# Editing a minibinder against a BIG2 domain-containing protein

The target, from a Lachnospiraceae bacterium BIG2 domain-containing protein: MKKYAALLVLSLALAGCGKETDYVKSMELDEKNITVETDDIEDVEVRVEIVGNASREVTAVSSDPSLVSVEAWEDDEEPGLSYVDLETFEGTGEAEVTITSVGKDKNDREITEKVKVTVVDTPLEDDEDEAE

The starting 80-residue minibinder: LMEKFLILVYNNTKIKFKRLSKKYSPKDVIKLLKKNYKKVVKLVRKRPKGKEKKEREEFLKKLKKLYEKKIKELEKRIKQ

Computed backbone of the complex, before any changes:
């Protein structure tokens, strides 16, 4: 009888304090405004810093997926680096991409950043070469 | 994985060739493809080099051939 009572007390003590030691410290984007041609691909780099064992993953959502399709994926060599790939189609216009940390910050909140994406027709202008 | 990204780039490139060819003359499309090629190469090369460097550079050889084939096709149309 005496040995098993101590194990019950120990299991209660393990409940519930991990989150203060494991959190997303910051999420930084390399661009928050980008212009992309129709039928093209660009990306936004996202760098997540963590403390402890928080998730480094991010998610991305487009306000208009038929204009700008998005997909986030982690780099396989640099911890905390993700790419948010932007794929455009035939249409022009503006969309907003919302990037959200999967892990929570020190205040138990998601970190959210927004990217304004402007989709334009492919221009004929030559920026580099005028002498022909 | 790098592989999914490279497939996306390749398929998107073919779509862009088709759409530009419908919108512009062969001469103008050749100019646009040369500019677009430089941009796509830069995008692909900014990915990390590690163990996937060989796969990336093999893809870039394949991509170069795709652009050259299309440009050659367009040049034939101009000469006719």
């Amino acid at each position: 009888m005496k040995k098993y009572a101590a194990l019950l007390v120990l299991s209660l003590a393990l409940a519930g304090c991990g989150k203060e030691t494991d959190y997303v410290k910051s999420m930084e984007l390399d661009e928050k405004n980008i212009t992309v041609e129709t039928d093209d691909i660009e990306d936004v780099e996202v760098r997540v810093e963590i403390v402890g064992n928080a998730s480094r993953e991010v998610t991305a959502v487009s306000s208009d997926p038929s204009l700008v399709s998005v997909e986030a994926w982690e780099d396989d060599e640099e911890p905390g680096l993700s790419y948010v790939d932007l794929e455009t189609f035939e249409g022009t216009g503006e969309a907003e991409v919302t990037i959200t940390s999967v892990g929570k910050d020190k205040n138990d909140r998601e970190i959210t950043e927004k990217v304004k994406v402007t989709v334009v027709d492919t221009p004929l202008e030559d920026d580099e070469d005028e002498a022909e | 994985l790098m592989e999914k990204f490279l497939i996306l780039v390749y398929n998107n490139t073919k779509i862009k060739f088709k759409r530009l060819s419908k919108k512009y003359s062969p001469k103008d499309v050749i100019k646009l493809l040369k500019k677009n090629y430089k941009k796509v190469v830069k995008l692909v090369r900014k990915r990390p080099k590690g163990k996937e460097k060989k796969e990336r550079e093999e893809f870039l050889k394949k991509l170069k051939k795709l652009y050259e084939k299309k440009i050659k096709e367009l040049e034939k149309r101009i000469k006719q």

The target site was strongly acidic, with Ile41, Trp73, Tyr83 and Leu124 offering nonpolar surface among the carboxylates. The binder met it with two helices and adjoining loops. All structures and binding outcomes here were computed, and none was measured experimentally.

Each step edited the best binder so far, called the reference. Edited residues belong to the binder, and their contact partners to the target.

## Step 1: L32F and G50A

Leu32, in helix 2, lay against target Thr122 and Leu124, and the loop backbone of Gly50 hydrogen-bonded to Glu77. Introducing both edits was predicted to lower binding. Phe32 traded Leu124 for Glu37, Ala50 lost the hydrogen bond, and binder Ile15 and Lys16 lost contacts, suggesting a disturbance that reached helix 1.

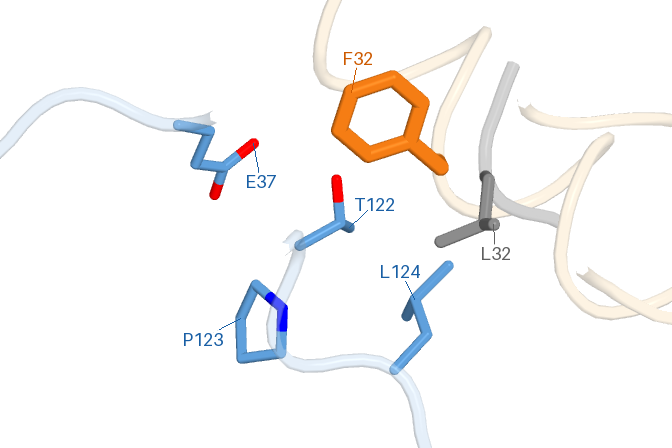
L32F near Glu37, Thr122 and Leu124, with the old side chain gray, the new one orange and target residues blue. The close-ups each come from a single predicted structure, whose polar contacts are dashed; the text follows the consensus of the predictions, so the two can differ.

## Step 2: K46N and R47V

Lys46, ending helix 2, formed salt bridges with target Asp43 and Glu45; Arg47 bridged Asp43 and Asp85 and touched Trp73 and Tyr83. Binding was modelled for the pair, which hurt it greatly. No reliable placement emerged, plausibly because the acidic strands had lost their positive partners.

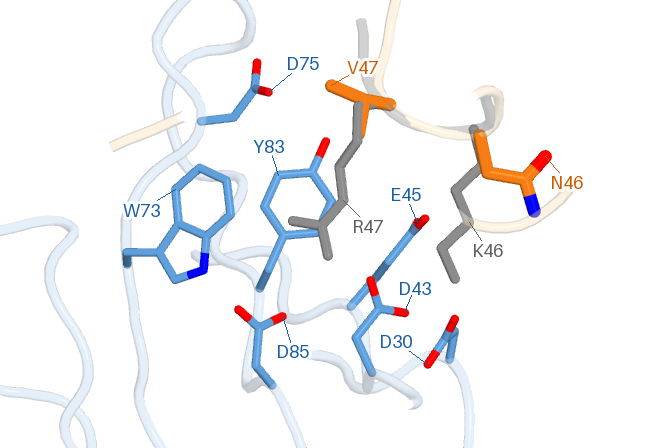
K46N and R47V laid onto the earlier pose, near target Asp43, Glu45, Trp73 and Asp85.

## Step 3: L20F and L43V

Leu20 in helix 1 touched target Thr122, and Leu43 in helix 2 touched Ile41. The model returned severely impaired binding. The binder's position became uncertain, leaving no contacts to explain the loss.

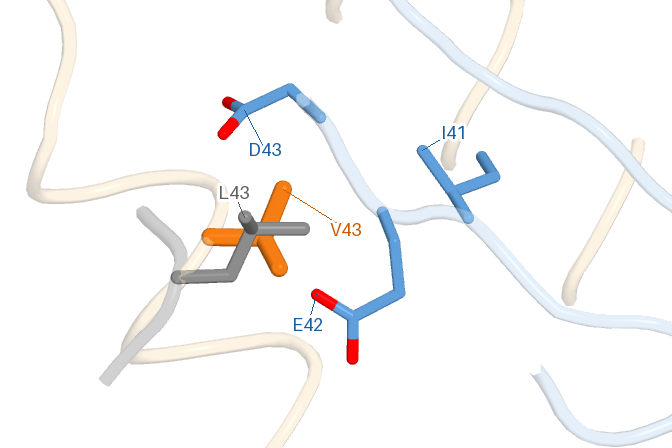
L43V near target Ile41, Glu42 and Asp43.

## Step 4: F5I

Phe5, in helix 1, rested against target Trp73 and Asp85. Introducing isoleucine lowered predicted binding. Ile5 kept only Trp73, and binder Ile15 and Lys16 again lost contacts. A flat ring probably fitted beside the tryptophan better than a branched chain.

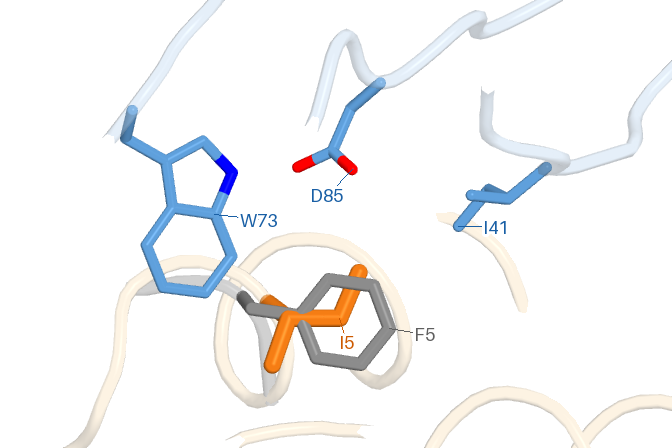
F5I near target Ile41, Trp73 and Asp85.

## Step 5: L20D and E52Q

Leu20 touched target Thr122, while loop residue Glu52 sat near the similarly charged Asp76. Binding was computed for these edits, which neither helped nor hurt. Asp20 made no lasting contact, and Gln52 grazed Asp76. Reduced repulsion may have offset lost packing.

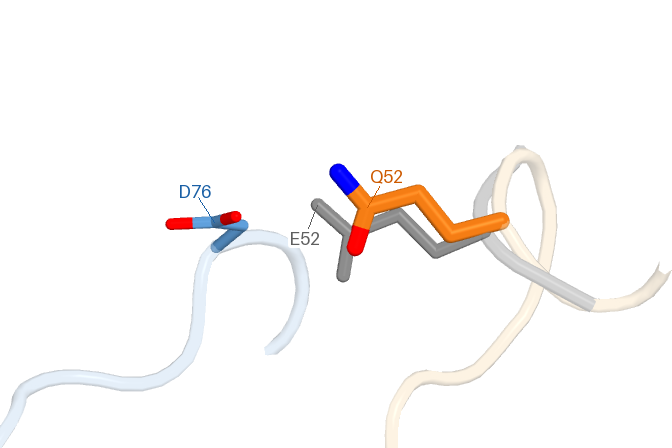
E52Q near target Asp76.

## Step 6: L8M and N12V

In helix 1, Leu8 touched target Ile41 and Glu87, and Asn12 touched Asp40 and Ile41. The model indicated improved binding, and this design became the reference.

Met8 added Asp85, and Val12 added Asp39 and Glu87. Binder Asn36 and Lys39 gained hydrogen bonds to target Asp40 and the Ile41 backbone, respectively. A more nonpolar cover over Ile41 probably seated both helices better.

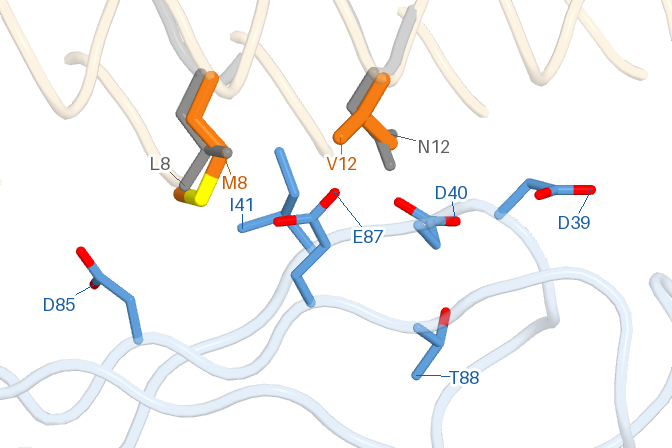
N12V and L8M near target Asp39, Asp40, Ile41, Asp85 and Glu87.

## Step 7: L1S

The terminal Leu1 only brushed target Trp73. Introducing serine raised predicted binding, and the edit was carried forward. Ser1 was similarly peripheral, but binder Met2 now settled against Trp73, perhaps given room by its smaller neighbor.

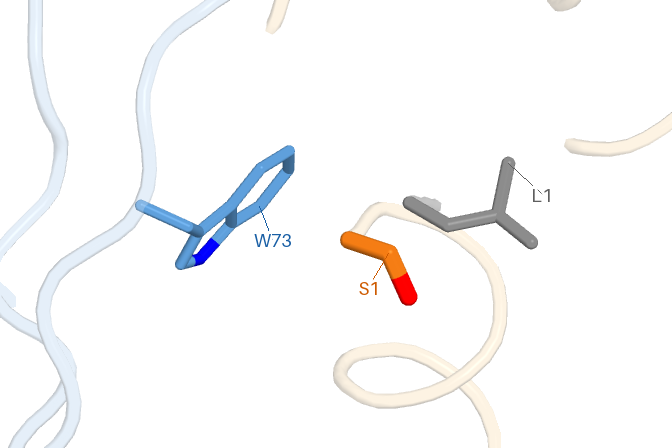
L1S near target Trp73.

## Step 8: M8L and N36H

Met8 touched target Ile41, Asp85 and Glu87, and Asn36 in helix 2 hydrogen-bonded to Asp40. Binding was modelled for the pair, which made little difference, so the reference stood. Leu8 retained only Ile41, while His36 kept the hydrogen bond and leaned on Asp40, possibly compensating.

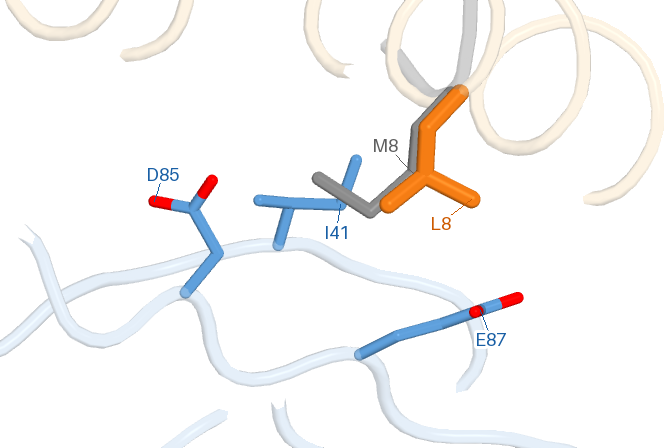
M8L near target Ile41, Asp85 and Glu87.

## Step 9: K4R and E52P

Lys4, in helix 1, formed a salt bridge with target Glu71, and Glu52 still faced Asp76. The model reported improved binding, and both edits entered the reference.

Arg4 kept the bridge, and Pro52 made no persistent contact. Binder Gly50 lost its hydrogen bond, but binder Lys49 gained a salt bridge to target Glu45 and a backbone hydrogen bond to Asp75, despite approaching the target's own Arg47. Proline may have reshaped the loop while removing a repulsive charge, although its effect was not isolated.

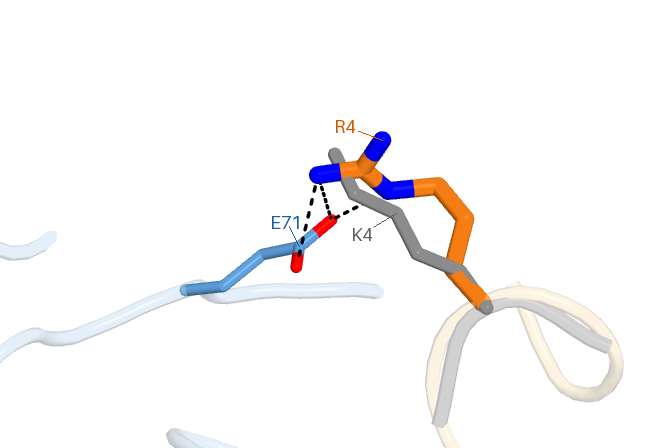
K4R near target Glu71.

## Step 10: I15H

Ile15, in helix 1, lay against target Asp39. Introducing histidine was predicted to lower binding sharply. Without a trustworthy bound arrangement, contacts could not explain this, but the position may have required an aliphatic side chain.

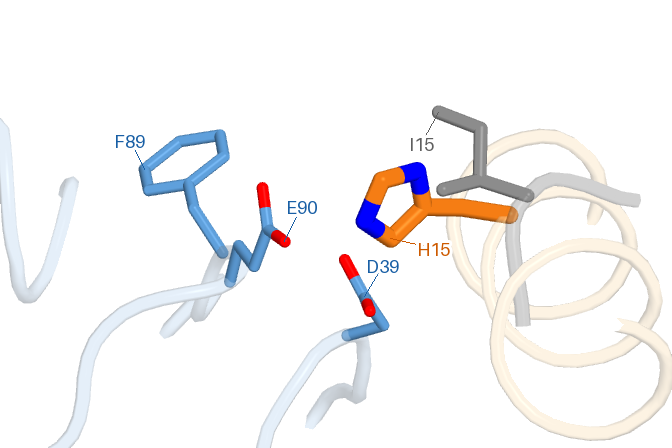
I15H laid onto the earlier pose, near target Asp39, Phe89 and Glu90.

## Step 11: M2P and V12A

Met2 touched target Trp73, and Val12 spanned Asp39, Asp40, Ile41 and Glu87. Binding was computed for the pair, which hurt it badly. Pro2 still met Trp73, but Ala12 reached only Ile41. Alanine probably left a gap, though proline could also have altered the start of helix 1.

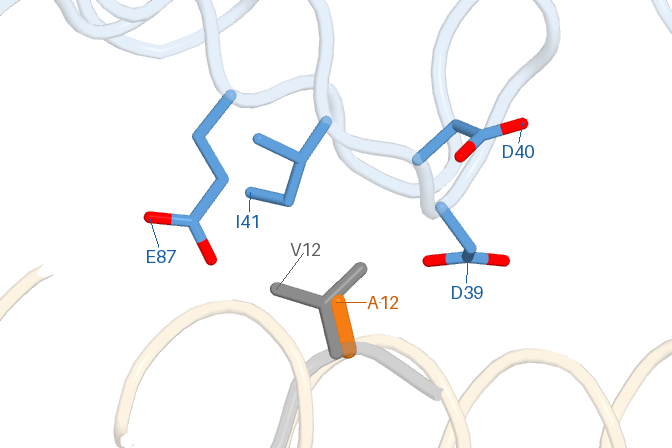
V12A near target Asp39, Asp40, Ile41 and Glu87.

## Step 12: R4Q and V9T

Arg4 paired with target Glu71, and Val9 in helix 1 touched Ile41. The model showed essentially unaltered binding. Gln4 gave up the salt bridge, suggesting that it mattered little, while Thr9, shaped much like valine, stayed against Ile41.

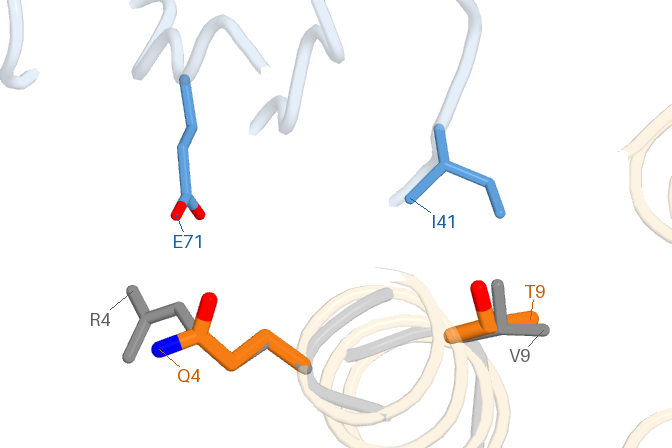
V9T and R4Q near target Ile41 and Glu71.

## Step 13: R4E and R47K

Arg4 bridged to target Glu71, and binder Arg47 engaged Asp43, Asp85, Trp73 and Tyr83. Introducing both edits left predicted binding intact. Lys47 kept all those partners, so either positive side chain apparently served. Glu4 faced a like charge in Glu71 without evident cost.

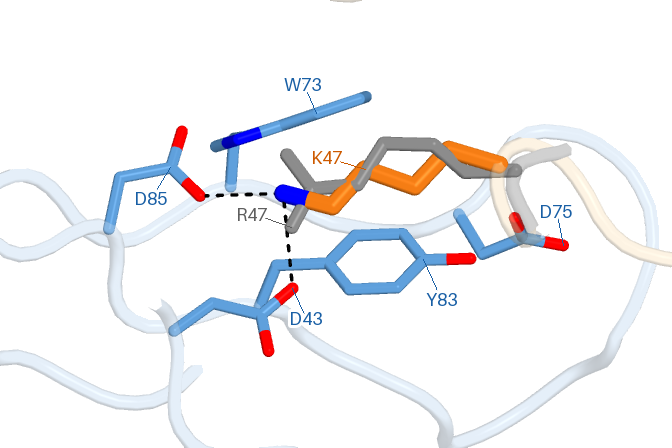
R47K near target Asp43, Trp73, Tyr83 and Asp85.

## Step 14: I15V and R19K

Ile15 touched target Asp39, and Arg19, a turn along helix 1, bridged Asp39 and Glu90. Binding was modelled for the pair, which neither helped nor hurt. Both new residues touched Asp39, though Lys19 bridged only Glu90. Preserving nonpolar character at 15 and charge at 19 seemed sufficient.

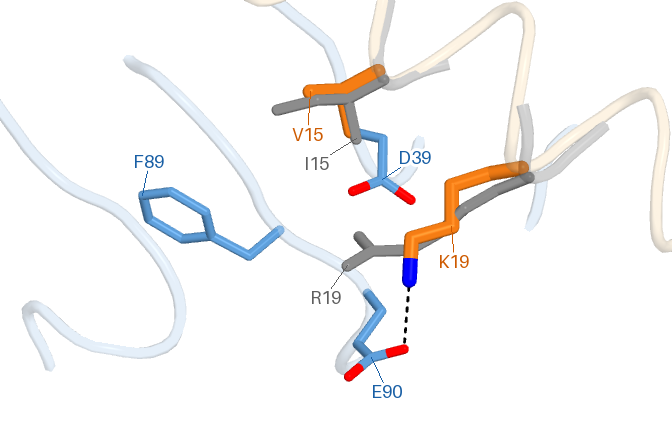
R19K and I15V near target Asp39, Phe89 and Glu90.

## Step 15: M8Y and R19H

Met8 lay across target Ile41, Asp85 and Glu87, and Arg19 paired with Asp39 and Glu90. The model gave greatly impaired binding. The binder shifted, neither new residue held a contact, and its Met2 and Phe5 left target Trp73. Tyrosine's bulk, the lost positive charge, or both may have been responsible.

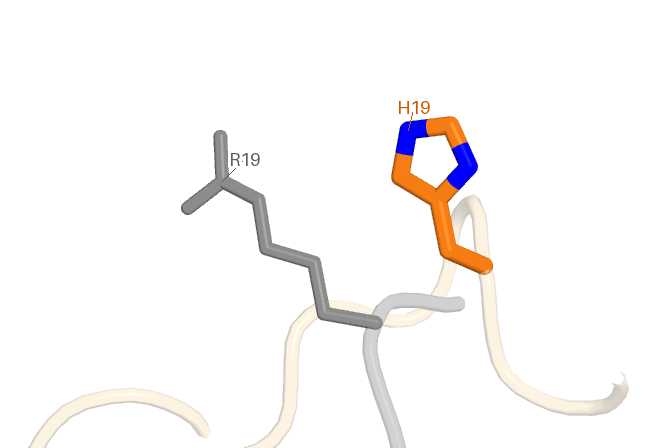
R19H with the old binder laid onto the new pose and no target residue close enough to draw.

## Step 16: L6K and M8L

Leu6, in helix 1, had no regular target partner, whereas Met8 met Ile41, Asp85 and Glu87. Introducing these edits left computed binding about the same. Lys6 remained uninvolved, and Leu8 kept Ile41 and Glu87, again suggesting that leucine could stand in for methionine.

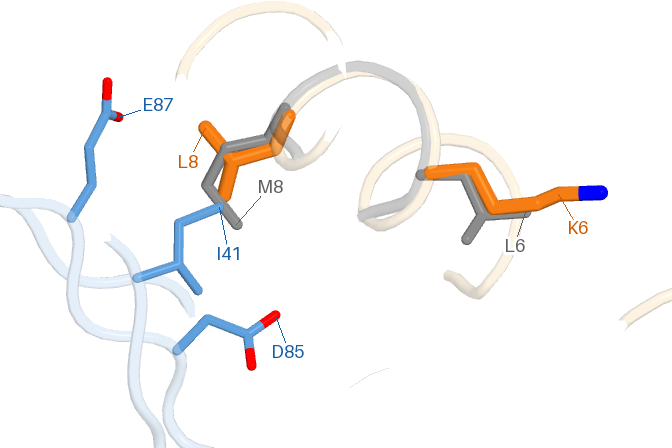
M8L and L6K with target Ile41, Asp85 and Glu87.

## Step 17: R4H

Arg4 formed a salt bridge with target Glu71. Binding was predicted for histidine, which brought neither gain nor loss. His4 hydrogen-bonded to Glu71 instead, further evidence that the bridge was dispensable.

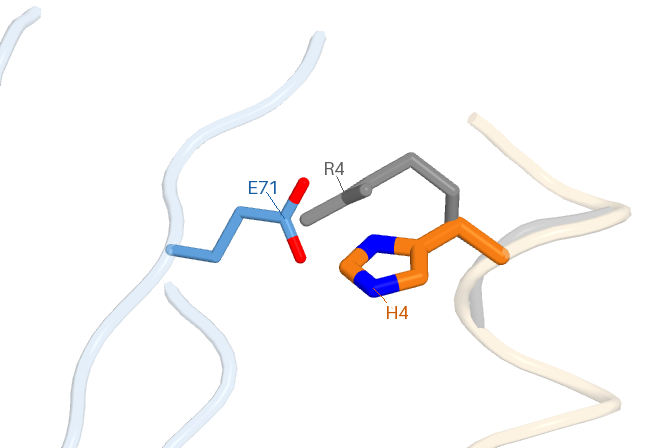
R4H near target Glu71.

## Step 18: F17M and P48L

Phe17, in helix 1, lacked a stable target contact, while loop residue Pro48 touched Glu77. The model indicated impaired binding. Neither new residue engaged the target, and binder Lys49 lost its bonds to Glu45 and Asp75. Proline's rigidity may have positioned that lysine, though F17M could have contributed to the loss.

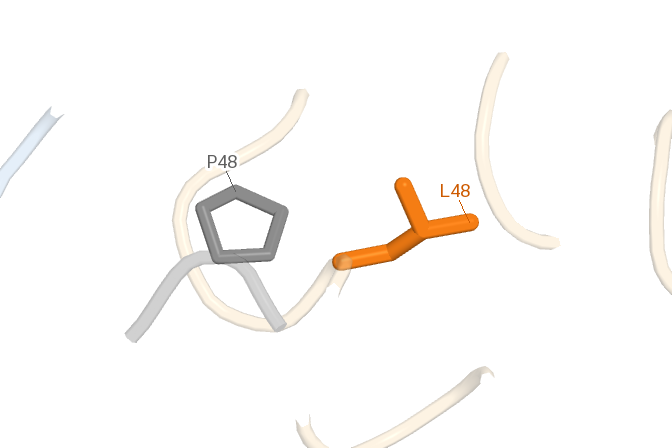
P48L with the old binder laid onto the new pose and no target residue close enough to draw.

## The final design and what the target wants

The reference from step 9 remained the best design: SMERFLIMVYNVTKIKFKRLSKKYSPKDVIKLLKKNYKKVVKLVRKRPKGKPKKEREEFLKKLKKLYEKKIKELEKRIKQ

It carried L1S, K4R, L8M, N12V and E52P, and its predicted binding was far better than the start's, with a confidently modelled interface.

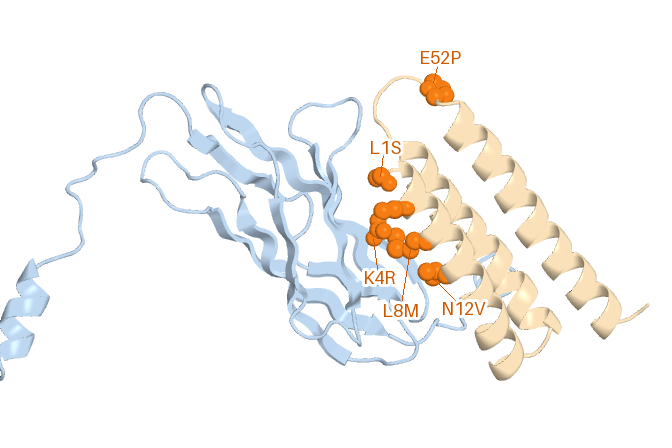
The final complex, with the target pale blue, the binder pale orange and side chains differing from the start as orange spheres.

The predictions favored a nonpolar face on binder helix 1: phenylalanine at 5 against target Trp73, methionine or leucine at 8 and valine at 12 over Ile41, and isoleucine or valine at 15 beside Asp39. Serine was preferred to leucine at 1, with binder Met2 reaching Trp73.

Around that face, they favored arginine or lysine at binder positions 19 and 47, and a loop containing Pro48 and Pro52 that presented Lys49 to the target's acids. Binder Lys16, Lys39 and Lys46 also supplied salt bridges, though none was tested alone. Position 4 tolerated either charge.

The predictions argued against histidine at 15 and isoleucine at 5. Less certainly, because the edits came in pairs, they disfavored aromatic rings at 8, 19, 20 or 32, shrinking Val12 or Leu43, neutralizing Lys46 and Arg47, and replacing Pro48 or Gly50 in the binder.